# Refining a minibinder against a Burkholderiales c-type cytochrome

The target was a c-type cytochrome from Burkholderiales.

Target sequence: MPVLVGACSGSSEWDGLPPPDLRQMGLYQRSCVHCHEVPGSGAPQRGDRAAWSALERQGLDALVRSVREGKGAMPSRGWCPECSDADFSALITHMRKAQP

Starting binder: QKKYGYSLKEMKRSIKKVLRKFKKNFKKNGLSLKKLRKLKRKIFLNLAEAFGDYFSDEELKEIEKVIKEQ

Co-folded model of the target and the binder:
């Protein structure tokens, strides 16, 4: 079972990030999905590598700050009053990955 | 208090920003008004669940009204 994707050459700050756990996926389903899983919303869609590739150039810390503080039409904390910065990091990791 | 949740004013403002963006992009992408109405309902139900302890029933009705008016 090739579960260790990190066996490939080259790595970045994004490759080793943990996926969200069940609690974090629950937070995602009550908050982020309203924009990030609605085609045509104007938000970067989950699994859209072109959109997320451009965002990743800002760095993870900057993306977490954008979620925490809000940016443009994205509401502060993504309408997730109980999400921590670590939760935001895990949810960004979820949304940036290509869809199988 | 504002740092960890939303005042009613901030919530209304964020809803208006989100839904204004949705309407602009739905026109551009050809998505139906039926899908927008369905999305608005899901948004309200989830906000009521997530913020039910932060807002009174009267305030949640105001939030629902703002969503419907957008």

Nothing was measured in a laboratory: all structures and effects on binding were model predictions.

## 1. p.Val18Leu, p.Phe22Tyr and p.Asn25His

With these replacements in the binder's first helix, computed binding went down sharply. Originally, Val18 lay against target Pro75 and Trp79, Phe22 against target Cys35 and Ser41, and Asn25 hydrogen-bonded to that serine's backbone. The mutant could not be placed reliably, leaving the cause unresolved. The starting design remained the running best.

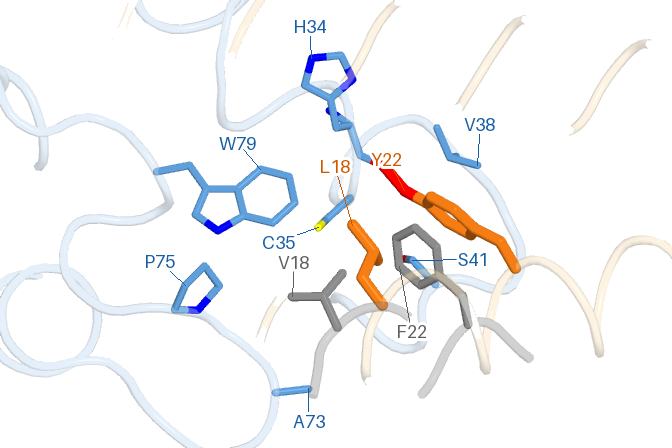
Replacements p.Phe22Tyr and p.Val18Leu near target Cys35, Ser41, Pro75 and Trp79, with old side chains gray, new ones orange and target residues blue. The close-ups each come from a single predicted structure, whose polar contacts are dashed; the text counts only contacts that most of the models share.

## 2. p.Asn25Ile

Alone, p.Asn25Ile had a strongly negative predicted effect. Isoleucine's side chain cannot reproduce Asn25's hydrogen bond to the backbone of target Ser41. That bond may have anchored the first helix, although no dependable complex emerged to show it.

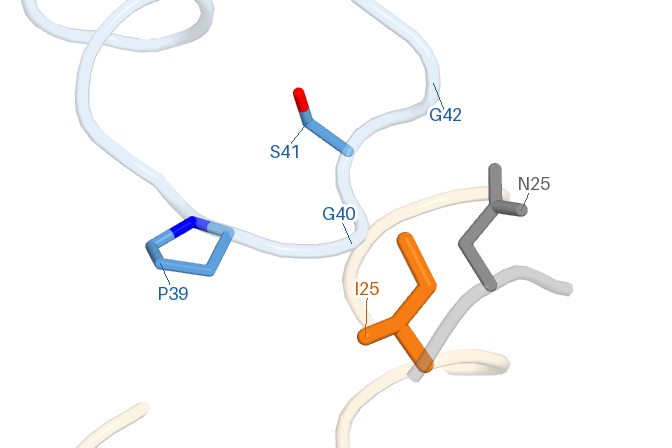
Replacement p.Asn25Ile beside target Gly40, Ser41 and Gly42.

## 3. p.Lys17Gln, p.Leu47Met and p.Glu49Arg

Predicted affinity was lower for this mutant. Binder Lys17 had only grazed target Gly72 and Ala73, while on the second helix Leu47 met target Trp79 and Glu49 met target Arg30. Two facing arginines might repel, but the mutant's position was uncertain and no replacement was isolated.

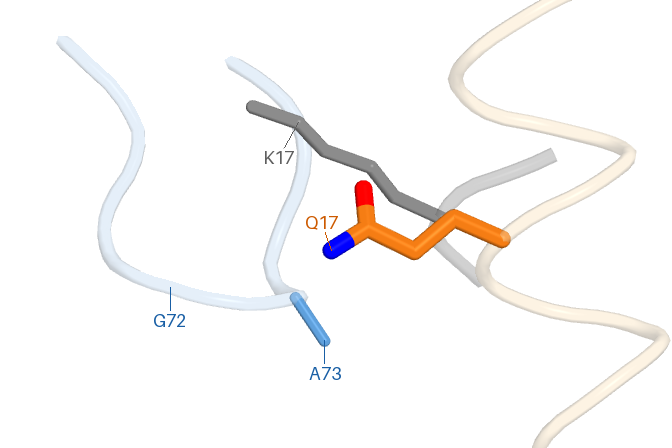
Replacement p.Lys17Gln near target Gly72 and Ala73.

## 4. p.Tyr4His and p.Ala50Ser

The modelled interface improved with this pair, giving a new running best. In the binder's opening loop, Tyr4 had scarcely reached target Pro81, whereas His4 rested against target Arg77. Ser50 traded alanine's packing against target Pro81 for light contact with that proline, Arg30 and Trp79. Either the new loop contact or the small polar side chain could have helped.

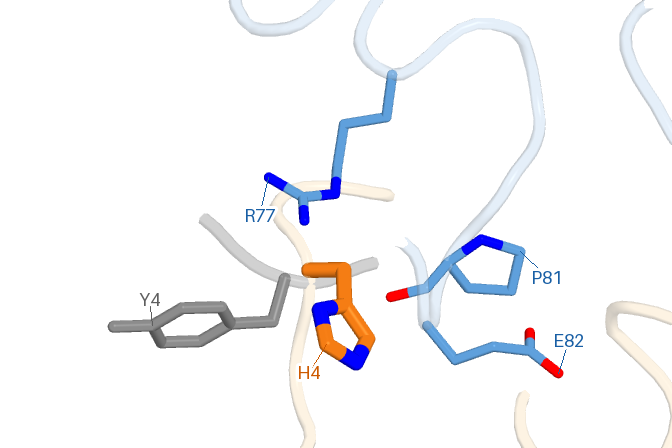
Replacement p.Tyr4His with target Arg77, Pro81 and Glu82.

## 5. p.Ser50Trp

Tryptophan at this second-helix position made the modelled interaction weaker. It reached target Leu27, Arg30, Cys80 and Pro81, but binder Tyr6 lost a hydrogen bond to target Ser76, and binder Lys21 and Glu49 lost their respective contacts with target Gly42 and Arg30. The large ring probably disturbed more than it contributed, and Ser50 stayed.

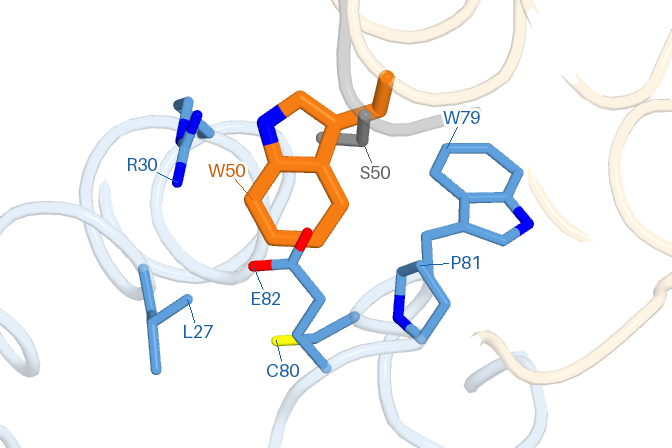
Replacement p.Ser50Trp among target Leu27, Arg30, Cys80 and Pro81.

## 6. p.Lys3Leu, p.Phe22Leu and p.Asn46Asp

Computed binding went up greatly, and all three replacements entered the running best. Binder Leu3 brushed target Pro81, where lysine had made no lasting contact. Leu22 kept target Ser41 but gave up Cys35. Like asparagine, Asp46 touched target Arg30 and hydrogen-bonded to target His34, now with a negative charge that plausibly suited the arginine.

Elsewhere, binder Asn29 and Lys42 gained hydrogen bonds to the backbones of target Gly40 and Gln29, respectively. Binder Leu39 reached target His34, while binder Phe26 left Gly40. No single replacement could be credited.

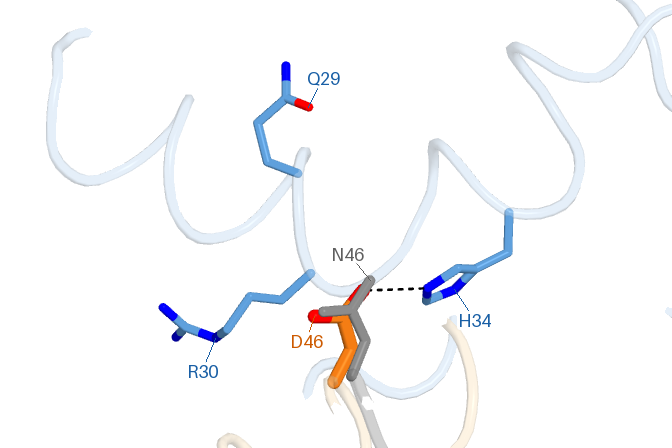
Replacement p.Asn46Asp beside target Gln29, Arg30 and His34.

## 7. p.Lys38Glu

This charge reversal on the second helix left predicted affinity essentially unchanged and was not kept. Neither lysine nor glutamate consistently touched the target, which probably explained the indifference.

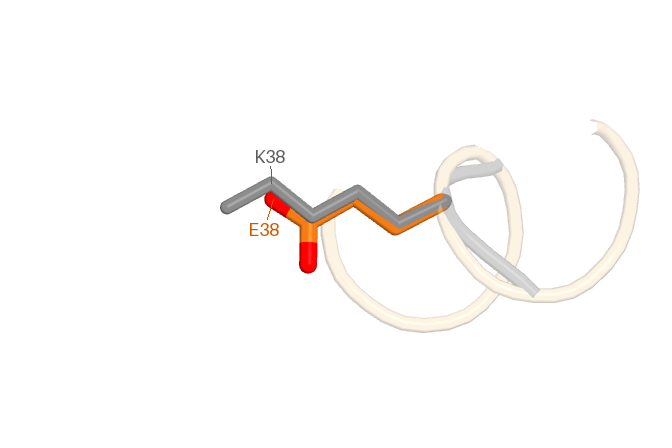
Replacement p.Lys38Glu, with no target residue close enough to draw.

## 8. p.His4Asp, p.Lys21Leu and p.Ser50Trp

The modelled interface deteriorated badly in this mutant. Binder Asp4 lost histidine's contact with target Arg77, while Leu21 preserved lysine's contact with target Ala73. Ser50 had by now formed a hydrogen bond to target Arg30, which tryptophan exchanged for broader packing. Binder Tyr6 and Glu49 suffered the same losses as in mutant 5, again suggesting too much bulk, and binder Lys42 lost its bond to target Gln29.

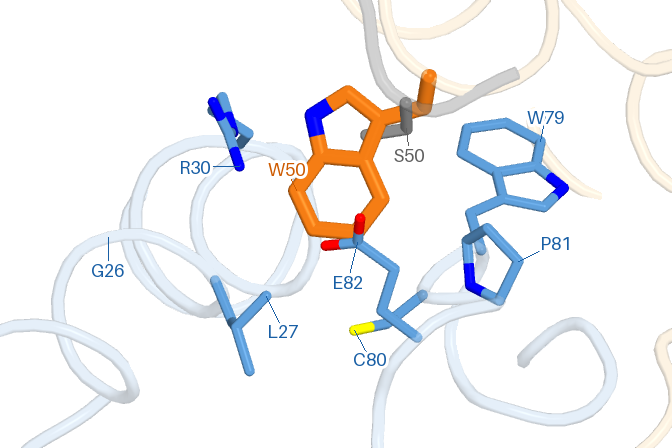
Replacement p.Ser50Trp near target Leu27, Arg30, Trp79 and Pro81.

## 9. p.Val18Phe and p.Leu31His

Predicted affinity was much lower with this pair. Binder Phe18 kept target Trp79 but swapped Pro75 for Cys35. In the loop between the binder's helices, His31 hydrogen-bonded to the backbone of target Pro39, replacing leucine's packing against Gly40. Binder Asn29 and Leu39 lost their gains from mutant 6, so accommodating either ring may have unsettled neighbouring contacts.

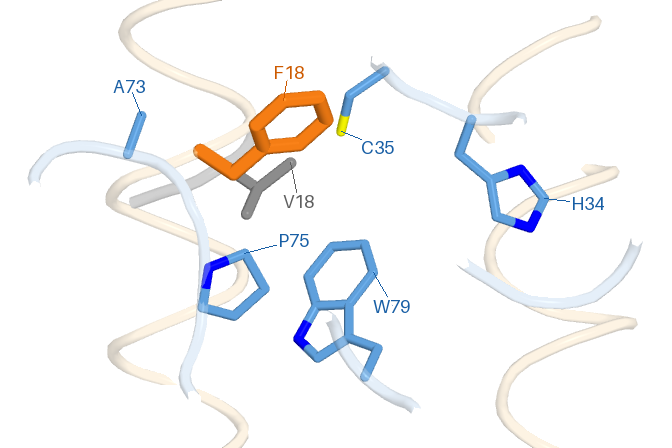
Replacement p.Val18Phe with target Cys35, Pro75 and Trp79.

## 10. p.Val18Tyr, p.Phe26Gln and p.Asp46Ile

Together these made the modelled interaction far weaker, and no trustworthy binding arrangement emerged. Binder Tyr18 may have crowded target Pro75 and Trp79, and polar Gln26 may have substituted poorly for phenylalanine against target Val38. Ile46 also lacked aspartate's ability to hydrogen-bond to target His34.

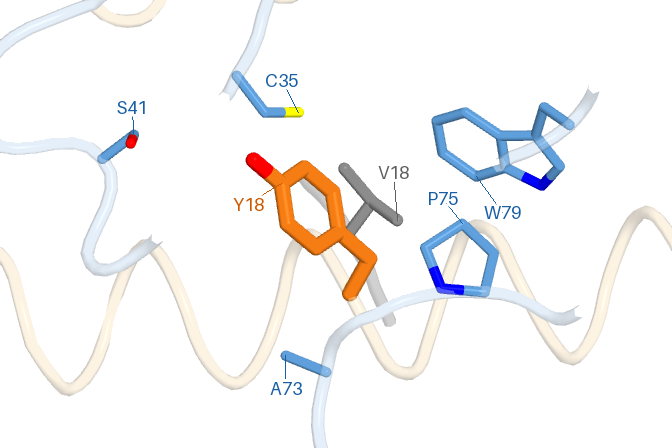
Replacement p.Val18Tyr near target Cys35, Pro75 and Trp79.

## 11. p.Leu3Ile, p.Val18Met and p.Ile43Tyr

The predicted effect of this trio was severely negative. Binder Leu3 had been peripheral, but Val18 and Ile43 had both touched target Trp79, from different helices. Enlarging both might have left too little room for its ring, though the new contacts could not be established.

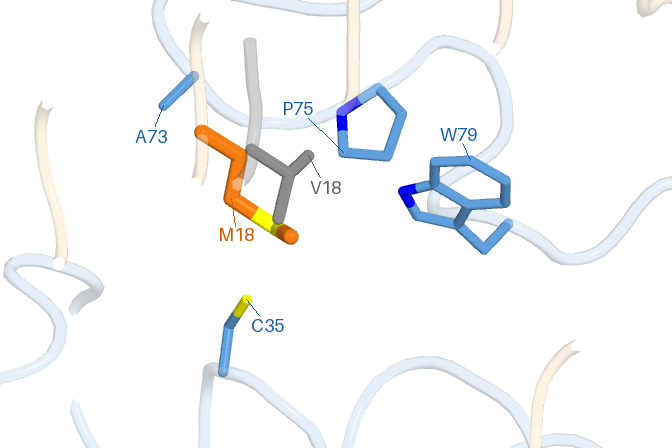
Replacement p.Val18Met beside target Ala73, Pro75 and Trp79.

## 12. p.Tyr6Ile and p.Ser14Phe

Computed binding dropped steeply with these replacements, leaving no credible docked structure. Binder Tyr6 had hydrogen-bonded to target Ser76 and leaned on target Trp79, to which binder Ser14 also hydrogen-bonded. Neither new side chain had a hydroxyl, so lost polar anchoring was a likely contributor.

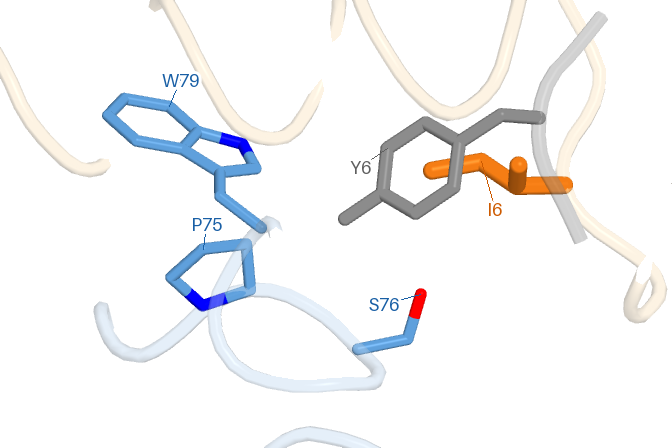
Replacement p.Tyr6Ile with target Pro75, Ser76 and Trp79.

## 13. p.Val18Ala, p.Glu49Tyr and p.Ser50Pro

Here the modelled interface deteriorated greatly. Binder Ala18 kept target Trp79 but fell short of Pro75. Tyr49 lost glutamate's contact with target Arg30, and Pro50 touched that arginine without serine's hydrogen bond. Binder Tyr6 also shifted its packing from target Ser76 and Trp79 to Pro81. Proline, which lacks a backbone amide hydrogen, may additionally have strained the second helix.

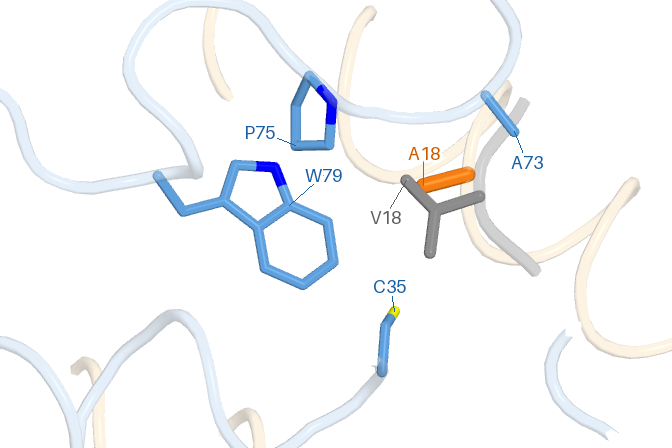
Replacement p.Val18Ala near target Pro75 and Trp79.

## 14. p.Lys21Trp

Predicted affinity was higher with this first-helix replacement, and the mutant became the running best. Lysine had touched only target Ala73. Tryptophan kept that contact, covered target Gly42 and hydrogen-bonded to the backbone of target Ser41, while binder Asn25 also reached Gly42. A flat ring bearing a hydrogen-bond donor seemed well suited to the accessible backbone of this glycine-rich loop.

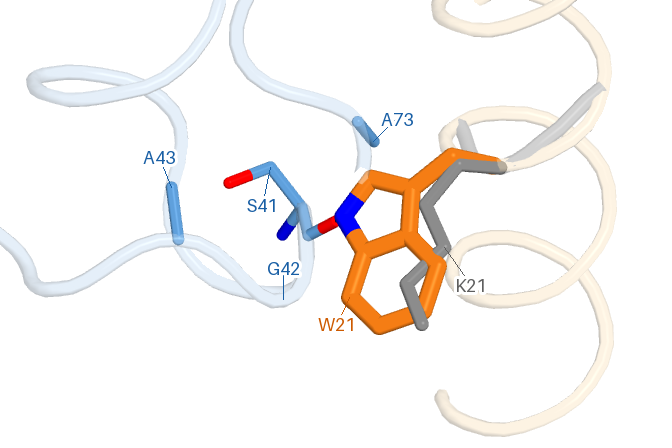
Replacement p.Lys21Trp beside target Ser41, Gly42, Ala43 and Ala73.

## 15. p.His4Phe and p.Tyr54Leu

Computed binding held about level, and neither replacement was retained. In the running best, His4 now lay against target Pro81 and hydrogen-bonded to its backbone. Phe4 did likewise, bonding through its own backbone, and also touched target Arg77. Binder Leu54 met Pro81 as tyrosine had, so the interactions seemed largely interchangeable.

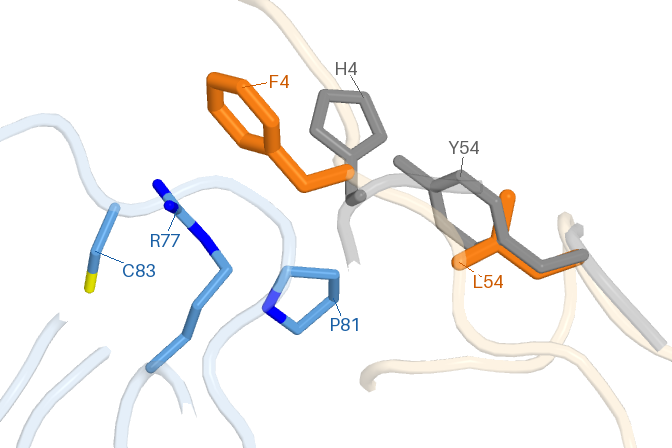
Replacements p.His4Phe and p.Tyr54Leu with target Arg77, Pro81 and Cys83.

## 16. p.Val18Leu

On its own, p.Val18Leu had a roughly neutral predicted effect, and valine stayed. Leucine kept target Trp79 and exchanged Pro75 for Cys35 and Ala73. Binder Ser14 and Leu22 also gained packing, without evident benefit. This tolerance hinted that mutant 1 had suffered from its other replacements, although the surrounding sequence had since changed.

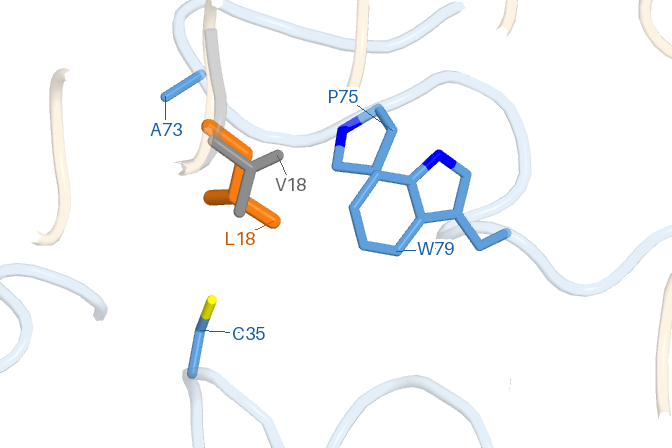
Replacement p.Val18Leu among target Cys35, Ala73, Pro75 and Trp79.

## 17. p.Ser14Tyr and p.Ser50Tyr

The modelled interaction became much weaker with both tyrosines. Binder Ser14 and Ser50 had hydrogen-bonded to target Trp79 and Arg30, respectively. Tyrosine holds its hydroxyl much farther out, so crowding was plausible, but the complex was too uncertain to confirm it.

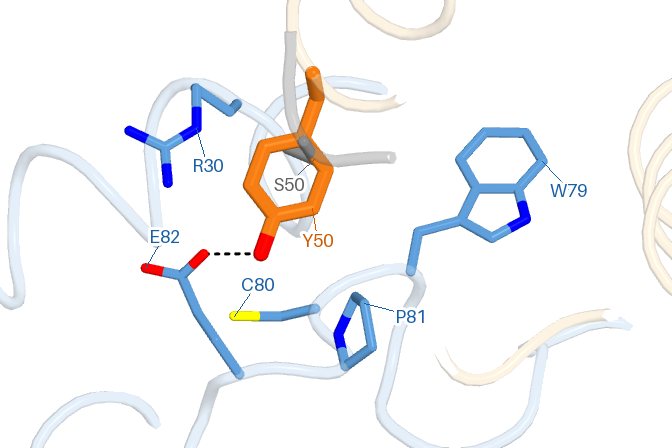
Replacement p.Ser50Tyr near target Arg30, Trp79 and Pro81.

## What this target wants from a binder

The overall best was mutant 14, carrying p.Lys3Leu, p.Tyr4His, p.Lys21Trp, p.Phe22Leu, p.Asn46Asp and p.Ala50Ser. Its interface was confidently modelled, and its predicted affinity was far higher than at the start.

Final binder: QKLHGYSLKEMKRSIKKVLRWLKKNFKKNGLSLKKLRKLKRKIFLDLAESFGDYFSDEELKEIEKVIKEQ

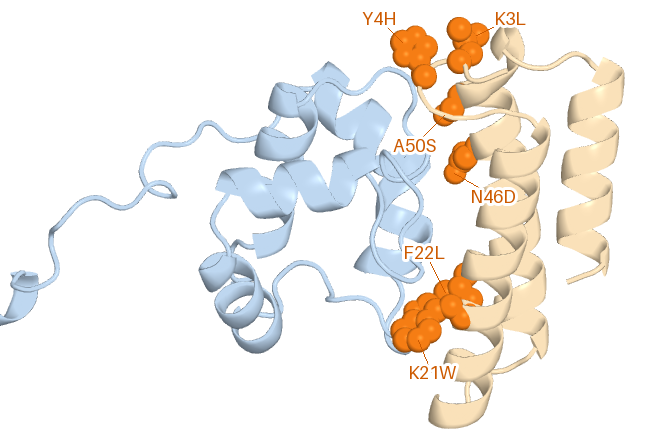
The final complex, with the target pale blue, the binder pale orange and side chains differing from the start as orange spheres.

The predictions favored surrounding target Trp79 with binder Tyr6, Met11, Ile15, Val18, Ile43, Leu47 and Phe51, plus a hydrogen bond from Ser14. Valine or leucine suited position 18. Aromatic residues, methionine and alanine appeared there only in poorly faring mutants, always alongside other replacements.

Along the target's Gly40 to Gly42 loop, they favored side chains that donate hydrogen bonds to backbone: binder Trp21, Asn25 and Asn29. Near target Arg30 and His34, the preferred combination included acidic Asp46 and Glu49 and small, polar Ser50, though their individual benefits were not isolated.

The predictions argued against bulk at binder position 50, isoleucine at 25, and stripping the hydroxyls from positions 6 and 14 together. New contacts tended to pay off when the established hydrogen bonds survived.